# Tuning a nanobody against RelE

RelE is a bacterial toxin that represses translation by cutting messenger RNA at the ribosome. The binder here is a nanobody, a single antibody domain.

The RelE sequence: MSYTVVLTNPAKKQIRKLPRSVQEQIIFMLEGLSEDPRPYHSTKLVGHQTAWRIKVGQYRVIYDIFDAELVVSVVRAAHRREVYR

The starting nanobody: QVQLQESGGGLEQPGGSLRLSCATSGVTFILHSMGWYRQAPGKQRELVATFKIYLGAEYADFVEGRFTISRDNAKNTVYLQMNGLRPEDTAVYYCHAAHYDRRSRERVDYWGQGTQVTVSS

In silico complex, binder last:
Amino acid sequence: MSYTVVLTNPAKKQIRKLPRSVQEQIIFMLEGLSEDPRPYHSTKLVGHQTAWRIKVGQYRVIYDIFDAELVVSVVRAAHRREVYR
Amino acid sequence: QVQLQESGGGLEQPGGSLRLSCATSGVTFILHSMGWYRQAPGKQRELVATFKIYLGAEYADFVEGRFTISRDNAKNTVYLQMNGLRPEDTAVYYCHAAHYDRRSRERVDYWGQGTQVTVSS
């Protein structure tokens, strides 16, 4: 059983602003999340019930995992200096 | 072996329309992007329109709403409907597809042979 990967509209806008090669690397990584939403190189975010982070080069992708619905929702993609805090 | 074959190019008048088709074969994996580039003589190849998995359709600014990319998954074919053609649209149009190979961790690009679009004045 695989997860459905969806992107929020803000996440789509953020990803479309990135260099084209980075966009394609993110898309490839997202395909992997449909089969395994918690790969060994991902990190659960402290203080969040569902949020996870994964690195793509200098960029960070933030997503929520909803196991009951089998959904991964990508909520943010930004340069590591800008992702939050 | 992925193969891309374009068709639908030709000579058209300004304001006219053409529909480009790109048939794909040999695909046993998910294509992360499919779309169209163009190259006019003496110019760099440039993106026209693309479908990206999860992100949907994207267009170059110069398209200005005149072109529409579409896909027929049942026929493994991507289309470019070109309306409002202008002389500056004259170029060879290439079908392009890409996937990211998990084993090599490299992007693999596939290109068609190209189809000539000529818009006369």

The site is mostly helical. On RelE, I15, I27, F28 and L30 join the strand residues V5 and L7 to form a hydrophobic surface, bordered by K12, R16, R20, Q23, E24 and E31. Residues are numbered sequentially along each chain, with no antibody numbering scheme.

Every structure and effect below comes from computation, and none has experimental confirmation. Each mutant is compared with the parent sequence, the best design up to that point.

## Y54F, L55K and E58S

True or false: this triple mutant would outperform the parent sequence in binding RelE. False, it is predicted to do far worse, with no reliable binding position.

All three residues sit in CDR2. In the parent, Y54 lies against RelE's V5, L7, I27, L30 and E31, while E58 forms a salt bridge with R16. L55 nestles against K12, I15 and I27, its backbone hydrogen-bonded to R16. A lysine there plausibly brings positive charge too near K12 and R16, though the mutations cannot be separated.

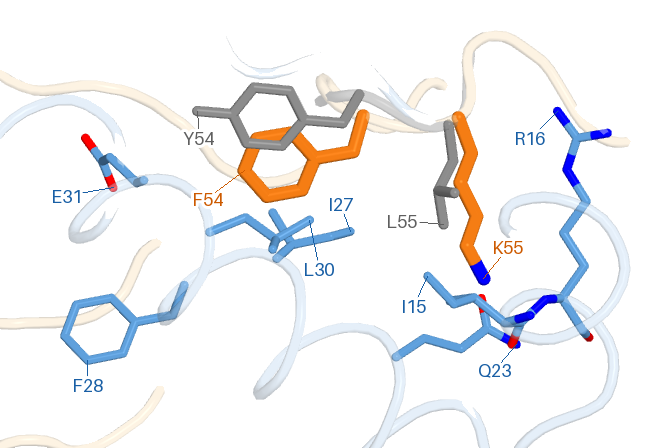
Y54F and L55K laid onto the parent's pose near RelE's I15, R16, I27 and L30, with old side chains gray, new ones orange and target residues blue. Only one of the repeated predictions is pictured each time, with dashes for its possible hydrogen bonds; the discussion ignores those that don't recur across predictions.

## E58N

Is the interaction with RelE likely to be reinforced by E58N? No, it is likely left as is.

The neutral asparagine gives up the salt bridge to RelE's R16 and finds no lasting partner. That ion pair apparently contributes little, as is common when water competes for both charges.

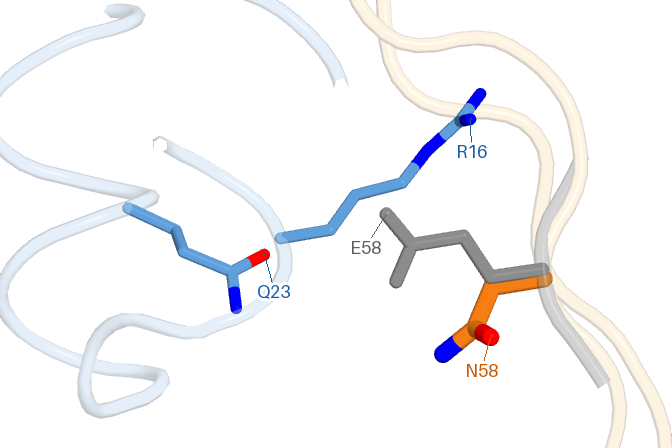
E58N with RelE's R16 and Q23.

## I53N, L55Y and R107S

Would I53N, L55Y and R107S strengthen the nanobody's grip? No, the predicted grip weakens, and the complex becomes uncertain.

In the parent, I53 of CDR2 touches RelE's I27, and R107 of CDR3 pairs with E24. The mutant makes the first polar, removes the charge from the second and puts a bulkier ring at 55. Any of these could be responsible.

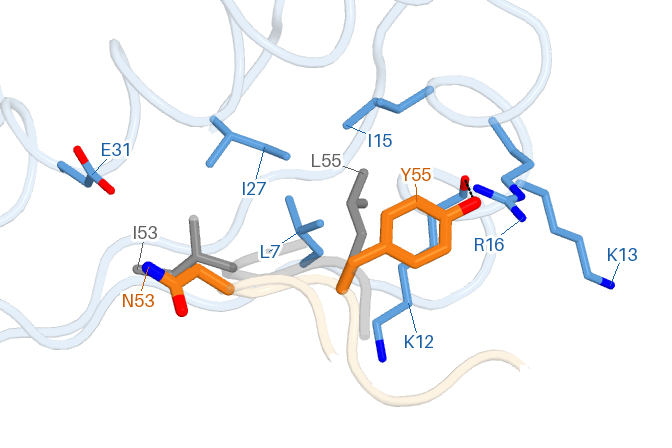
L55Y and I53N near RelE's K12, I15, R16 and I27.

## I53L

True or false: I53L would bind better than the parent sequence. True, in the prediction, and it becomes the new parent.

Leucine still touches RelE's I27, but the contacts around it shift. The nanobody's Y100 gains contact and a hydrogen bond with E24, E58 switches from R16 to R20, and Y54 slips off I27. Moving the side chain's branch one carbon outward may let the loops settle more comfortably.

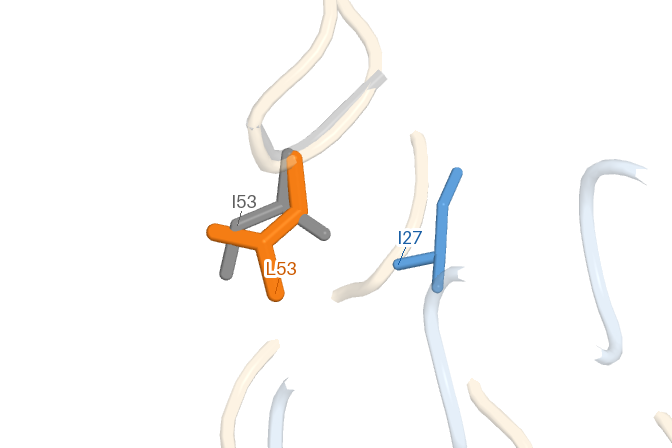
I53L beside RelE's I27.

## Y54M

Is Y54M likely to reinforce the interaction? No, it likely undermines it.

Methionine reaches the same RelE residues as tyrosine: V5, L7, L30 and E31. Elsewhere, however, the nanobody's H32 and K52 lose touch with I27, and H32 loses its hydrogen bond to E31. A rigid ring may brace the interface in a way a flexible chain cannot.

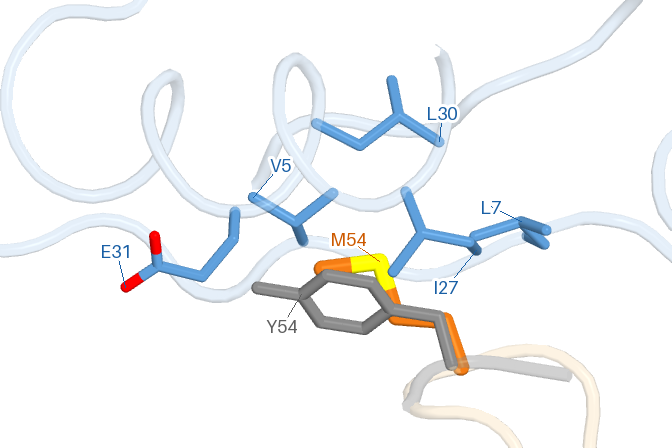
Y54M among RelE's V5, L7, I27, L30 and E31.

## H32K, Y54N and R102N

Would H32K, Y54N and R102N tighten the hold on RelE? No, the modelled hold is far weaker, and no convincing complex emerges.

In the parent, H32 of CDR1 rests against RelE's I27 and F28 and hydrogen-bonds to E31. R102 of CDR3 touches F28 and forms a salt bridge with E31. Replacing both while swapping the ring at 54 for a small polar group probably disturbs too much at once.

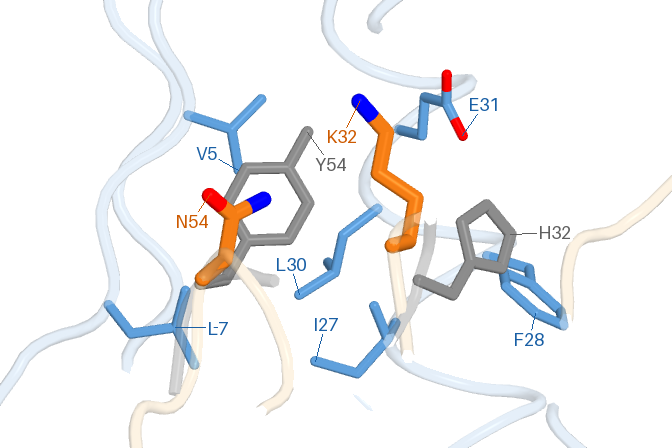
Y54N and H32K near RelE's V5, L7, I27, F28, L30 and E31.

## L53H, L55H and Y100K

True or false: combining L53H, L55H and Y100K would beat the parent sequence. False, predicted binding is far poorer, with no dependable placement on RelE.

Both leucines, which cover RelE's I27, become polar histidines. Y100 of CDR3, which lies against E24 and F28, becomes charged. Lost hydrophobic contact is a reasonable explanation, although no single position can be blamed.

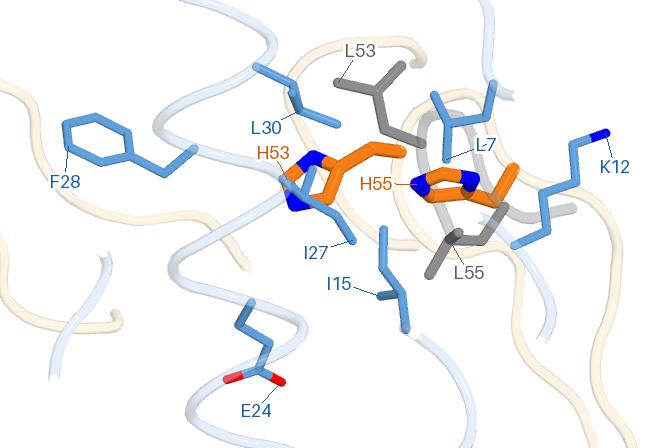
L55H and L53H laid onto the parent's pose near RelE's K12, I15, I27 and F28.

## Y54F

Is the interaction likely to be reinforced by Y54F alone? No, it likely stays about the same.

Phenylalanine keeps the contacts with RelE's V5, L7, L30 and E31 and also reaches I27. The hydroxyl seems dispensable as long as the ring stays. This also suggests that Y54F was not the main problem when combined with L55K and E58S.

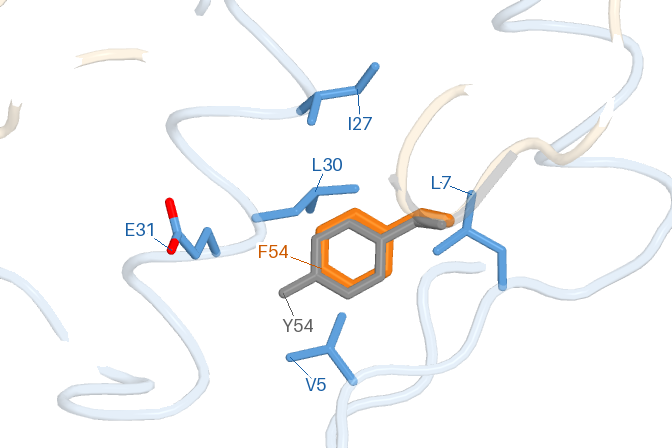
Y54F among RelE's V5, L7, I27, L30 and E31.

## L53F, Y100F and R107F

Would L53F, Y100F and R107F give a stronger grip? No, the computed grip is much weaker, and the nanobody's position is unclear.

Phenylalanine can make neither Y100's hydrogen bond nor R107's salt bridge to RelE's E24, and a ring at 53 may crowd I27. Whichever matters most, simply adding hydrophobic rings does not help here.

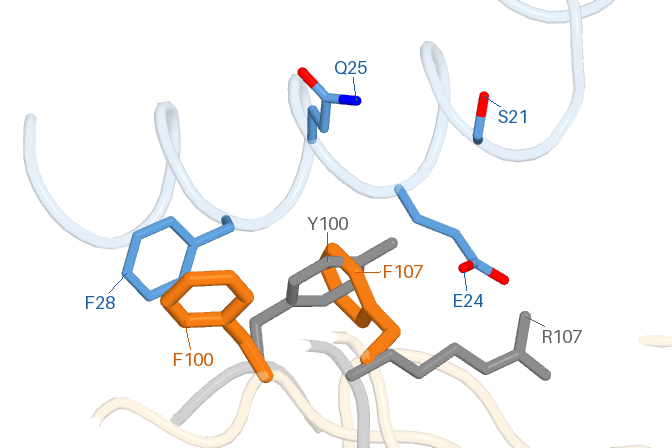
Y100F and R107F near RelE's S21, E24, Q25 and F28.

## I30T

True or false: I30T would outperform the parent sequence. False, the two are predicted to tie.

This CDR1 residue touches RelE's E31 both before and after. Threonine is branched like isoleucine but smaller and more polar, and next to a glutamate either seems to serve.

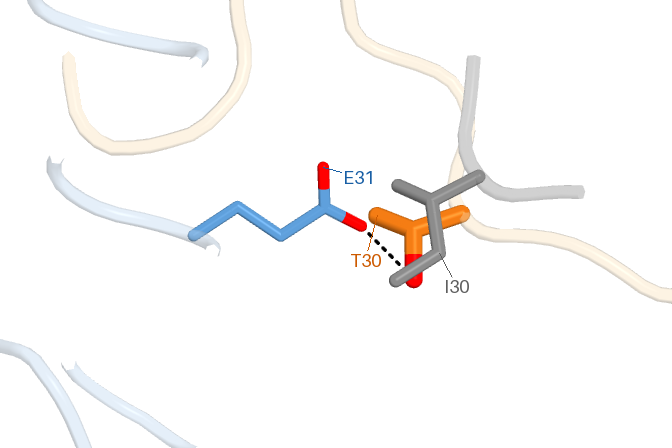
I30T beside RelE's E31.

## L53E

Is L53E likely to strengthen the interaction? No, it likely weakens it.

Glutamate only grazes RelE's I27, where leucine sat against it. The nanobody's Y54 picks up I27, but I30 loses E31. A carboxylate is probably a poor match for a hydrophobic spot on a helix that already carries acidic residues.

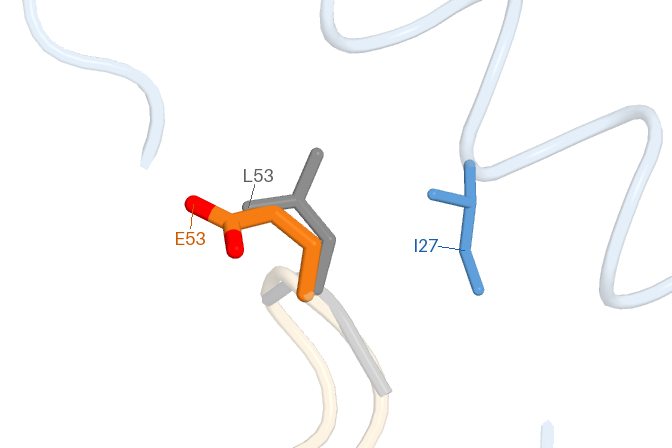
L53E beside RelE's I27.

## R105S

Would R105S firm up the grip? No, predicted binding stays roughly where it was.

Arginine at this CDR3 position only brushes RelE's F28, while serine sits against it. The closer contact brings no clear gain, and the positive charge appears unnecessary.

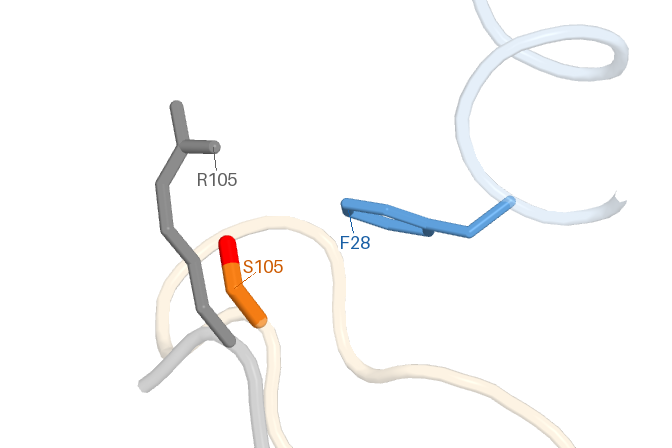
R105S beside RelE's F28.

## K52L, Y100I and S104T

True or false: K52L, Y100I and S104T together would outperform the parent sequence. True, according to the prediction, and all three are carried forward.

In CDR2, K52 hydrogen-bonds to RelE's Q23 and touches I27, but holds its positive charge close to R20. Leucine gives up the hydrogen bond and lies against both R20 and I27. I100 keeps F28 while letting go of E24, and position 104 makes no lasting contact either way. Relief of charge repulsion is an appealing explanation, but the credit belongs to the group.

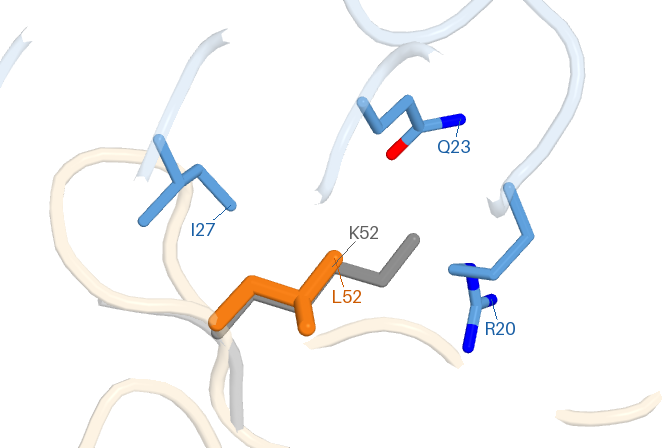
K52L with RelE's R20, Q23 and I27.

## Y54F with L52, I100 and T104

Is Y54F likely to reinforce the interaction in this new parent? No, it is likely left as is.

Phenylalanine again keeps RelE's V5, L7, L30 and E31 and adds I27. A tie in both backgrounds supports the idea that the ring matters more than the hydroxyl. The parent keeps Y54.

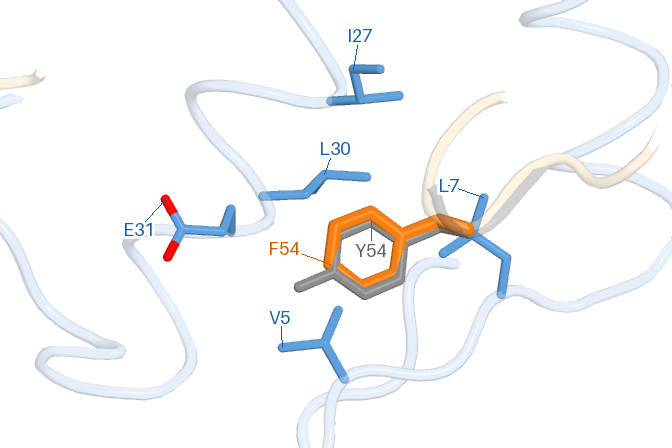
Y54F with RelE's V5, L7, I27, L30 and E31.

## Y54D

Would Y54D strengthen the grip? No, it is predicted to weaken it severely, leaving no credible binding position.

Aspartate is too short to replace the ring against RelE's V5, L7 and L30, and it would bring negative charge close to E31. Both effects probably contribute. As a lone mutation, it shows how sensitive this position is.

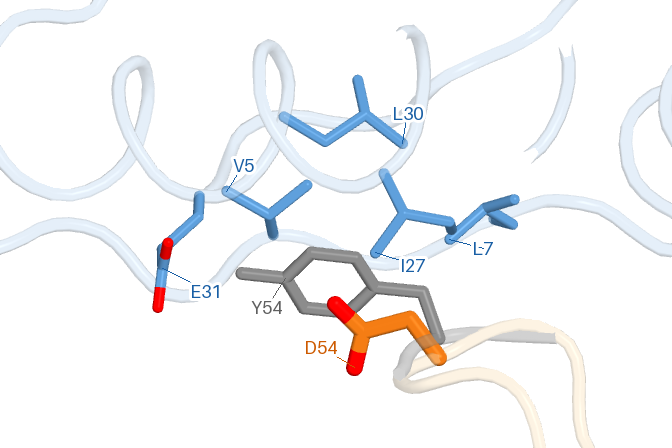
Y54D near RelE's V5, L7, I27, L30 and E31.

## A98M

True or false: A98M would bind better than the parent sequence. True, it is predicted to, and the mutation is kept.

Alanine at this CDR3 position makes no lasting contact with RelE. The longer methionine reaches E24, probably filling empty space beside the glutamate's hydrocarbon stem.

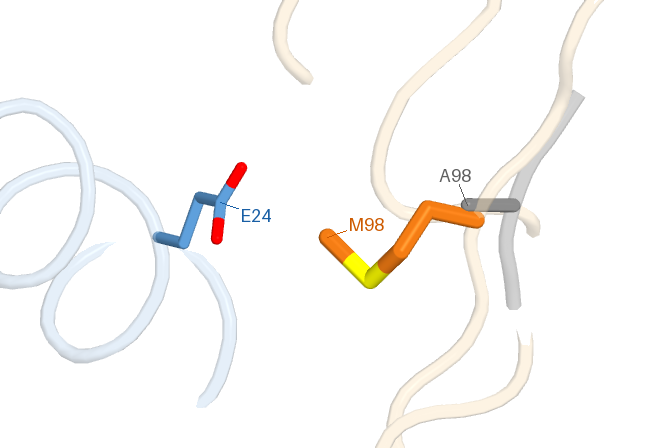
A98M beside RelE's E24.

## The resulting nanobody

The best design carries K52L, I53L, A98M, Y100I and S104T. It is predicted to bind far better than the starting nanobody, with a confidently modelled interface.

Its sequence: QVQLQESGGGLEQPGGSLRLSCATSGVTFILHSMGWYRQAPGKQRELVATFLLYLGAEYADFVEGRFTISRDNAKNTVYLQMNGLRPEDTAVYYCHAMHIDRRTRERVDYWGQGTQVTVSS

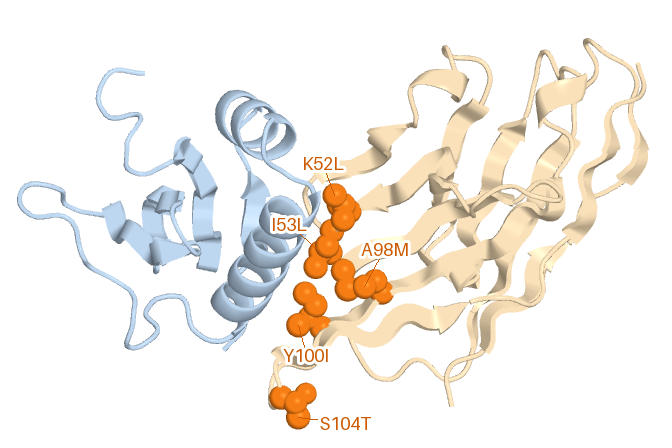
The final complex, with RelE pale blue, the nanobody pale orange and side chains that differ from the start as orange spheres.

## What RelE wants from a binder

The predictions favor a hydrophobic CDR2. Position 54 wants an aromatic ring, tyrosine or phenylalanine, against RelE's V5, L7 and L30. Position 53 prefers leucine, which touches I27 when introduced and E31 in the final model. L52 lies against R20, Q23 and I27, and L55 against K12, I15 and I27, though neither position was changed alone.

In CDR3, the predictions favor methionine at 98 reaching RelE's E24, and they accommodate isoleucine at 100 against F28. The nanobody's H32 and R102 hold E31, while R107 pairs with E24. These polar partners seem worth keeping, although they were only replaced in groups. Positions 30, 58 and 105 each tolerate a small polar residue.

The things to avoid are negative charge at 53 or 54, loss of the ring at 54 and, more tentatively, positive charge at 52 or 55, near RelE's K12, R16 and R20.